The target was a YhbY family RNA-binding protein from an Archaeoglobi archaeon.

Target sequence: MLRLCNTMNAIHSKPHVQIGKAGLSEGVIEEIKRQLEDRKVIKIRFMKSIAKKREVVDDLVREIAIRTGCEVEDIRGRTAVIRKVKKEV

Starting minibinder: DSKELRFLIYFIFYQFIKRYRKSGSFKDAFNFALRLLDKAAKKTKSKKLRKQIRKTARELRKNRKKLEKFLKKPRNRKEFERHVRFKLRILASQ

Predicted structure:
């Protein structure tokens, strides 16, 4: 229940991370990980310069999910909402 | 936790919201979702998965009023269904 509310809020919020021409550098990935730790659910915006087509947005989000281990909650336009995954031991 | 549990939960939420849309009754749709969770718990051979399904059902009952209030707004119902369909699509592709 709380997850749905947090996801809906994030979808309509200002982006927490913006990704431009530098792409998915290690620095950007580490910032995403830090934001996920701090906020649990974050919104990412892809600048037009790096994501001209939806396929590119989809590919970027897939790479982020692989490199950060997050769950993808939403993709629309040039934005995505992602969530921290709770670890299982 | 598991991909199987997540898929089951979103599948049941999808059935819930479809039934809510068709019947117009939150009570009917909510009770339907609980019956599906109970059926799934009885069907699984995994004690761990059964326990997780039972826990999900308890949490769903605990949050009945909050869920009902949230879904009274048409915009929230629309976003709920969109999110559930999106998650099912993602989980099926993995």
């Amino acid at each position: 229940m709380l997850r749905l509310c947090n996801t809906m809020n994030a979808i309509h919020s200002k982006p927490h991370v913006q990704i431009g021409k530098a792409g998915l550098s290690e620095g950007v990935i580490e910032e995403i990980k830090r934001q996920l730790e701090d906020r649990k659910v974050i919104k990412i915006r892809f600048m037009k310069s790096i994501a001209k087509k939806r396929e590119v947005v989809d590919d970027l989000v897939r790479e982020i999910a692989i490199r950060t281990g997050c769950e993808v909650e939403d993709i629309r336009g040039r934005t995505a909402v992602i969530r921290k995954v709770k670890k299982e031991v | 936790d598991s991909k199987e549990l997540r898929f089951l939960i979103y599948f049941i939420f999808y059935q819930f919201i479809k039934r809510y849309r068709k019947s117009g009754s939150f009570k009917d749709a909510f009770n339907f979702a609980l019956r599906l969770l109970d059926k799934a718990a009885k069907k699984t051979k995994s004690k761990k998965l059964r326990k997780q399904i039972r826990k999900t059902a308890r949490e769903l009952r605990k949050n009945r009023k909050k869920l009902e209030k949230f879904l009274k707004k048409p915009r929230n119902r629309k976003e709920f269904e969109r999110h559930v369909r999106f998650k099912l699509r993602i989980l099926a592709s993995q």

All structures and binding outcomes here were predicted, and none was tested by experiment.

The first mutant combined L67V, F70Q and E79R, and I'd call it a heavy loser for predicted binding. In the binder's third helix, Leu67 had rested on target Met1, and Phe70 on target Cys5 and Met8. Glu79, in the fourth helix, had touched Met8 and formed a salt bridge with target Arg76. The mutant could not be placed reliably on the target. Lost hydrophobic cover and a positive charge facing Arg76 were both plausible causes.

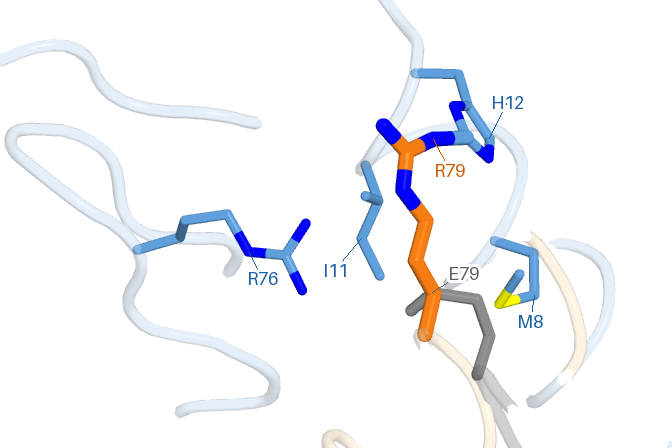
E79R near target Met8, Ile11, His12 and Arg76, with the old side chain gray, the new one orange and target residues blue. Throughout, dashed lines are the polar contacts of just the one model drawn; some don't hold up in repeat predictions, and the text doesn't count them.

N63H with K87R was predicted to disfavor complex formation, and strongly. Binder Asn63, in the third helix, had lain against target Met1. Lys87, in the fourth, had reached a target strand, making a hydrogen bond to the Val72 backbone and a salt bridge with Glu73. No dependable complex emerged to show which substitution was responsible.

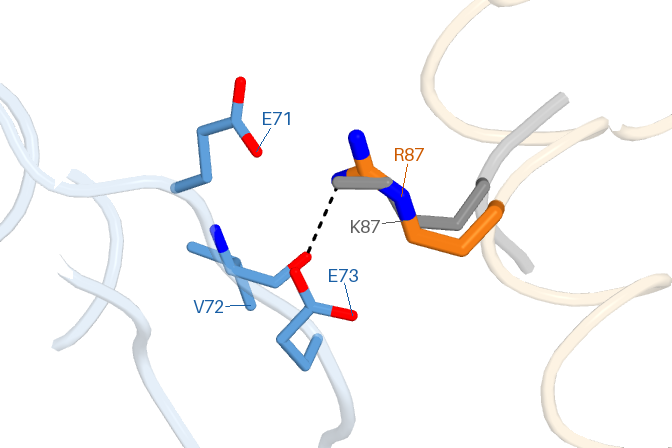
K87R beside target Glu71, Val72 and Glu73.

With K87Q alone, predicted binding was far worse than that of the baseline, still the starting design. Glutamine can donate hydrogen bonds but has no charge to pair with target Glu73. The binding mode became uncertain, suggesting that the lysine helped anchor the helix to the strand.

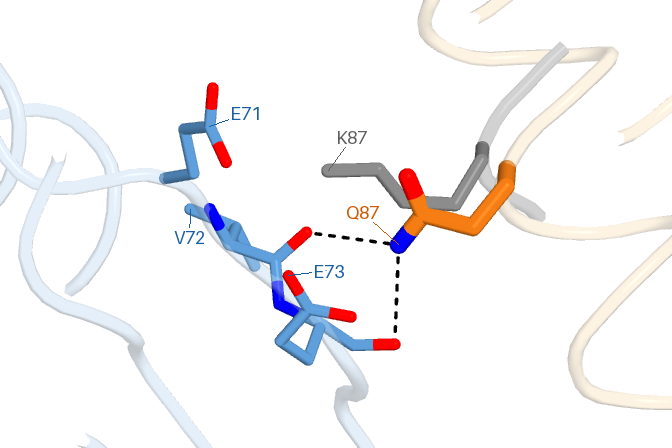
K87Q with target Glu71, Val72 and Glu73.

After K3R, the binder was expected to bind about as before. Neither lysine nor arginine at this first-helix position kept steady contact with the target, and the substitution was not retained.

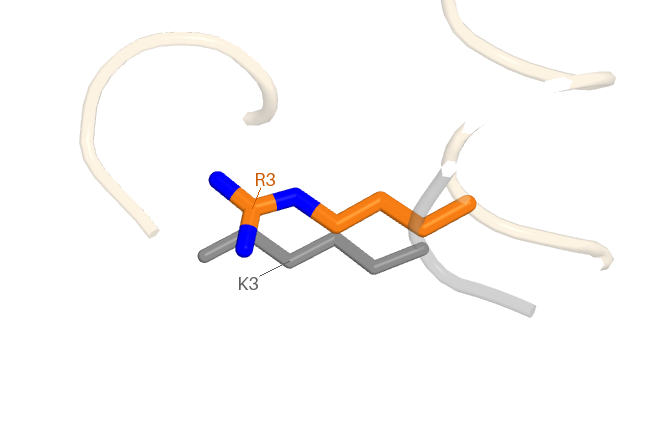
K3R, with no target residue close enough to be drawn.

I'd call Y10F with R82K a large loss for modelled binding. Binder Tyr10, in the first helix, had no lasting target contact. Arg82, in the fourth, had formed a salt bridge with target Asp74 and a hydrogen bond to the Ile75 backbone, despite sitting near the positive Arg76. Lysine may have been unable to span both partners, but the mutant's placement was unreliable and Y10F could not be cleared.

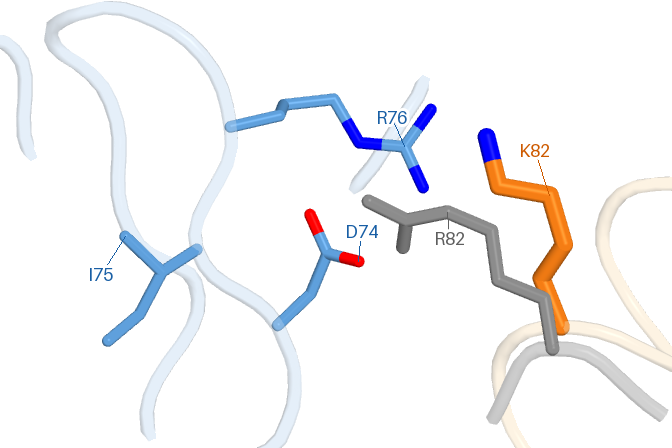
R82K beside target Asp74, Ile75 and Arg76.

R75Q with R82Y likely weighed heavily against complex formation. Binder Arg75, at the start of the fourth helix, had only grazed target His12, while tyrosine at 82 gave up the charge that had paired with target Asp74. That made R82Y the likelier cause, though there was no trustworthy structure to confirm it.

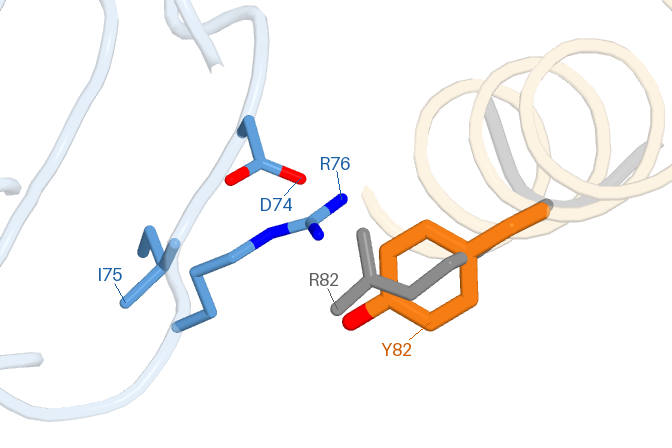
R82Y with target Asp74, Ile75 and Arg76.

Predicted binding after L67I, F70Y and R82W fell far below the baseline's. The first two modestly altered the side chains covering target Met1, Cys5 and Met8, and the third put a bulky, uncharged ring system by Asp74 and Arg76. The complex was poorly defined, and the three effects could not be separated.

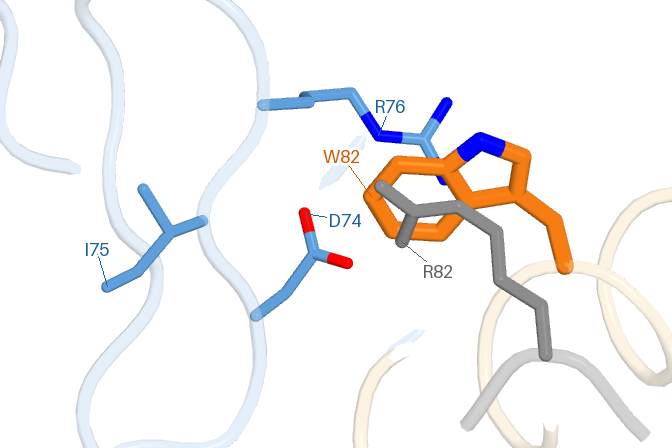
R82W near target Asp74, Ile75 and Arg76.

After K87R alone, the binder was predicted to bind much more loosely, and it found no well-defined position on the target. This substitution was therefore enough to account for the earlier loss with N63H. Since glutamine had also fared badly, the site at target Val72 and Glu73 seemed to need lysine's compact charged tip, which arginine's broad, flat group did not reproduce.

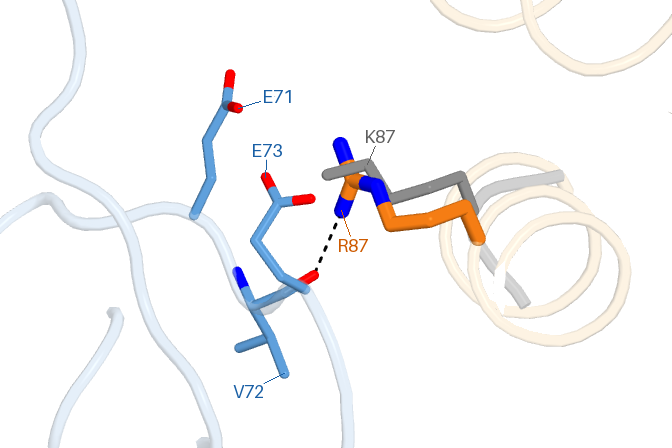
K87R as a single substitution, with target Glu71, Val72 and Glu73.

I'd call D1Q, R75K and E79K together a major setback for predicted binding. Binder Asp1 had touched the like-charged target Glu88, so neutralizing it looked harmless, and Arg75 had little contact to lose. E79K, like E79R before it, replaced the salt bridge partner of target Arg76 with a positive charge. That was a plausible common cause, although neither mutant isolated it or gave a reliable complex.

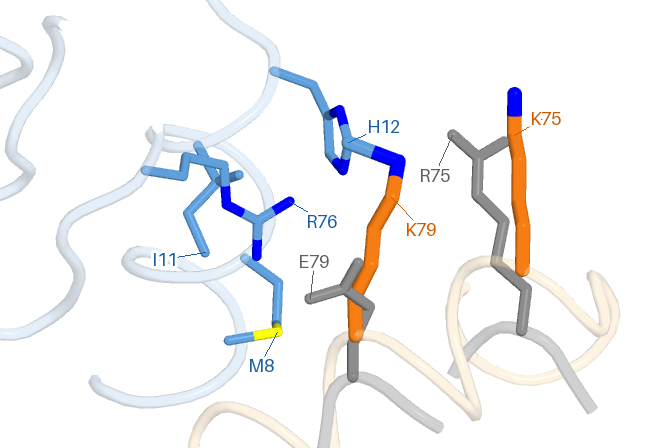
E79K and R75K near target Met8, Ile11, His12 and Arg76.

R75Y likely left complex formation about unaffected. Where arginine had brushed target His12, tyrosine hydrogen-bonded to it and leaned on Met8. Elsewhere, binder Phe70 gained contact with target Leu4 and binder Arg6 with Glu71, but binder His83 lost Met8 and Lys87 came near the positive target Arg3. Gains and losses may have cancelled, and the baseline stayed.

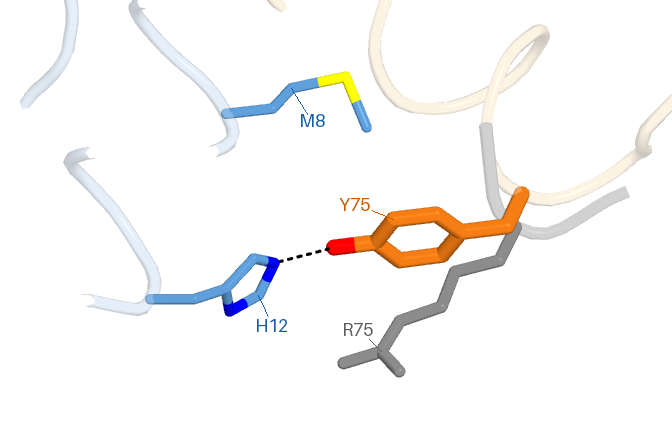
R75Y with target Met8 and His12.

With Y10H and R82Q, expected binding was worse than the baseline's. Glutamine at 82 could offer hydrogen bonds but no salt bridge to target Asp74, while Tyr10 again had no steady contact to lose. No credible complex was obtained, so contacts did not explain why this loss was milder than the others involving position 82.

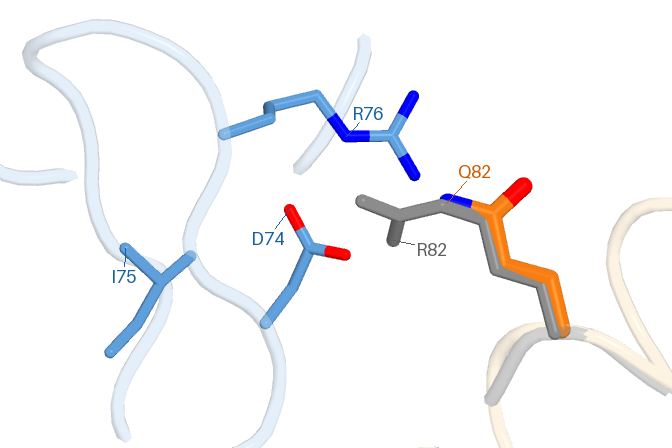
R82Q beside target Asp74, Ile75 and Arg76.

After N63M and F86L, the binder was expected to bind more loosely. Methionine replaced the asparagine beside target Met1, and leucine replaced a fourth-helix ring that had lain along the target strand from Val72 to Ile75. The smaller side chain may have covered that strand poorly, but the docking was uncertain and either substitution could have contributed.

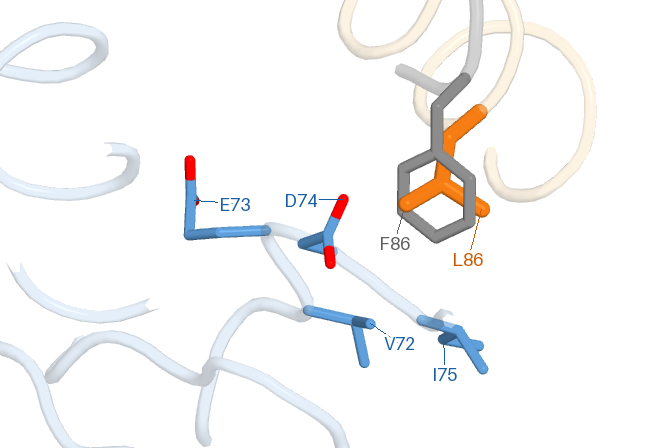
F86L with target Val72, Glu73, Asp74 and Ile75.

I'd call N63H, E79S and I90K together a winner for predicted binding, and this mutant became the baseline. His63 kept the contact with target Met1. Ser79 gave up glutamate's salt bridge and its contact with Met8, but hydrogen-bonded to target His12 and Arg76, engaging the latter through its backbone too. Lys90, farther along the fourth helix, just reached target Val72, whereas isoleucine had made no steady contact.

The surrounding interface shifted as well. Binder Phe13 met target Leu4, Leu60 met Met1, and His83 traded Leu4 for Ile11. Binder Arg82 lost its bonds to target Asp74 and Ile75, so these were dispensable in the new arrangement. A small polar residue at 79 may have let the helix settle differently, but no single substitution could be credited.

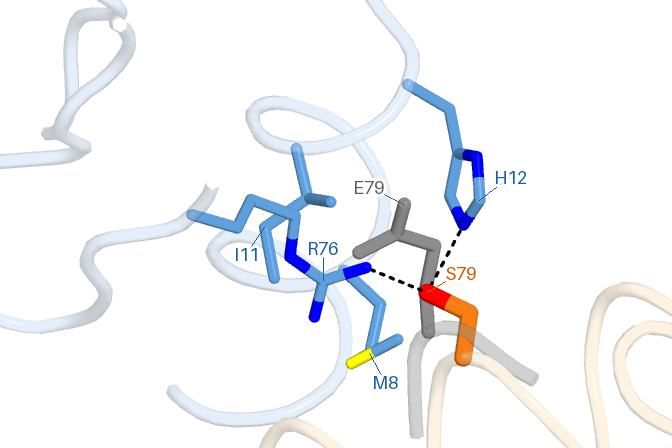
E79S near target Met8, Ile11, His12 and Arg76, with the old binder laid onto the new pose.

F86L alone, on this baseline, likely disfavored complex formation to a large degree. Binder Phe86 had covered target Glu73, Asp74 and Ile75, and with leucine there the binder could no longer be placed with confidence. Both mutants carrying F86L had now lost ground, suggesting that this stretch of strand needed the broad face of a ring and that hydrophobicity alone was insufficient.

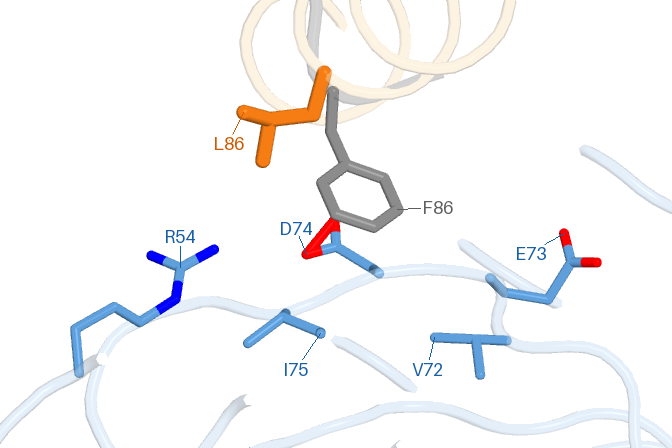
F86L with target Arg54, Val72, Glu73, Asp74 and Ile75, the mutant laid onto the earlier design's pose.

Predicted binding after R6E was better than that of the baseline, and the substitution was carried forward. In the first helix, binder Arg6 had paired with target Glu71 but sat near the positive target Arg3. Glutamate formed a salt bridge with Arg3 instead, at the cost of lying near target Glu73. Binder Lys90 took over the pairing with Glu71, and Lys87 settled against Glu73, though also near the positive target Arg83. The reversal probably helped by relieving the repulsion with Arg3 while Glu71 still had a partner.

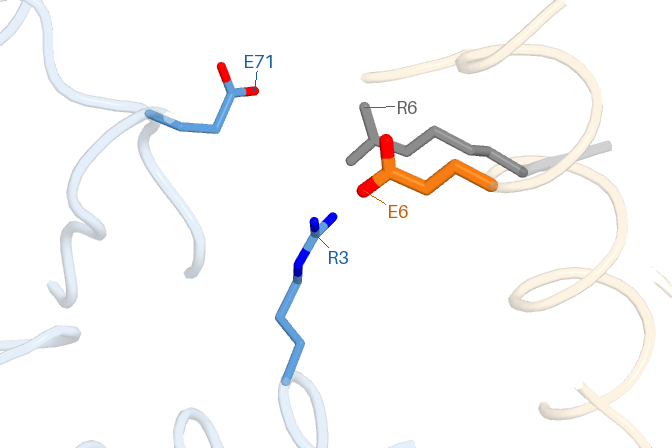
R6E with target Arg3 and Glu71.

After L67F and F70Y, the binder was predicted to bind tighter, and both were kept in the baseline. By now position 67 had no steady target contact, with either leucine or phenylalanine. Tyr70 preserved the ring's contact with target Met8 and His12 and added a hydrogen bond to His12, while binder Ser79 lost its own bond to that residue. The hydroxyl was the more visible explanation, although Phe67 might have helped indirectly. F70Y had earlier been part of a losing mutant, but with different companions and a different baseline.

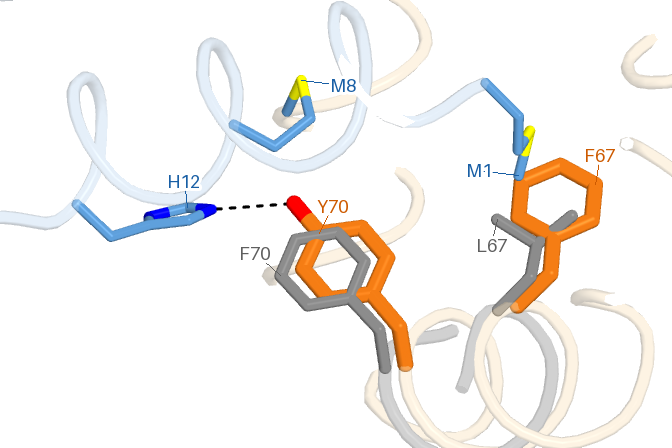
F70Y and L67F with target Met1, Met8 and His12.

I'd call K3R, repeated on this baseline, neutral for predicted binding. Position 3 of the binder again made no sustained target contact with either side chain, and lysine stayed.

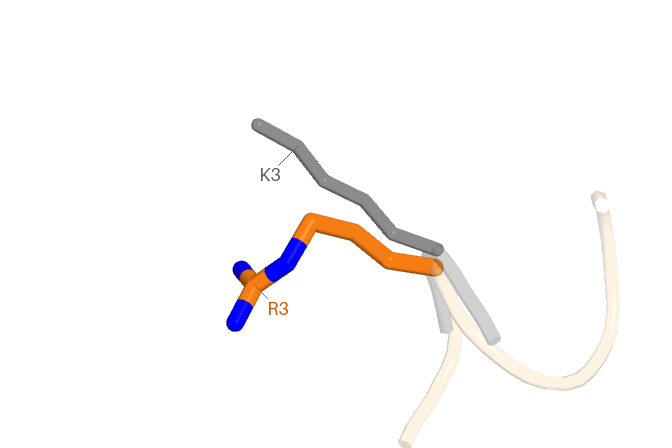
K3R in the updated binder, with no target residue near enough to be drawn.

The best design carried R6E, N63H, L67F, F70Y, E79S and I90K. It was predicted to bind far better than the starting design, with a confidently modelled interface.

Final sequence: DSKELEFLIYFIFYQFIKRYRKSGSFKDAFNFALRLLDKAAKKTKSKKLRKQIRKTARELRKHRKKFEKYLKKPRNRKSFERHVRFKLRKLASQ

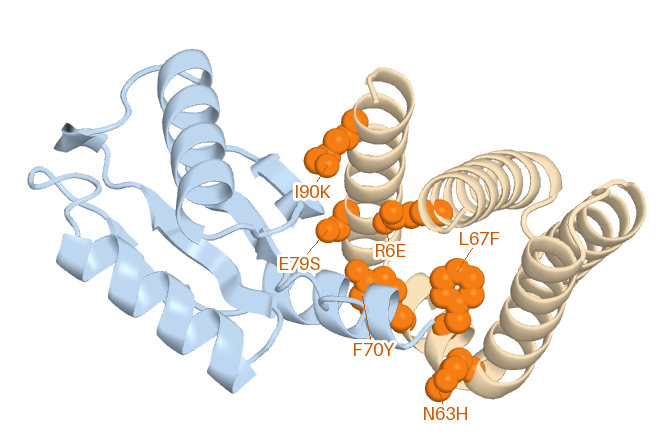
The whole final complex, with the target pale blue, the binder pale orange and side chains that differ from the start as orange spheres.

The predictions favored a binder that covered both the target's N-terminal helix and its strand around Val72 to Arg76. On the helix side, the target's nonpolar residues were met mostly by rings: binder Tyr10, Phe13 and Phe80 on target Leu4, Tyr70 and Phe80 on Met8, and His83 on Met8 and Ile11. Binder Glu59, Leu60 and His63 surrounded target Met1. Tyrosine suited position 70, where it could both rest against target His12 and hydrogen-bond to it.

On the strand side, the clearest preferences, each tested by single substitution, were phenylalanine at binder position 86, lying along target Val72 to Ile75, and lysine at 87, paired with Glu73. Binder His83 hydrogen-bonded to the Glu73 backbone and to Asp74. The favored design also had a small polar serine at 79 bonding to target Arg76, and a lysine at 90 paired with Glu71. Glutamate was preferred over arginine at 6, though its salt bridge with target Arg3 did not persist in the final model.

The predictions argued against leucine at 86 and against arginine or glutamine at 87. With less certainty, since these changes never came alone, they also argued against a positive charge at 79 and against replacing Arg82, which ended up resting on target Arg76. Arginine at binder position 3 and tyrosine at 75 offered no expected gain.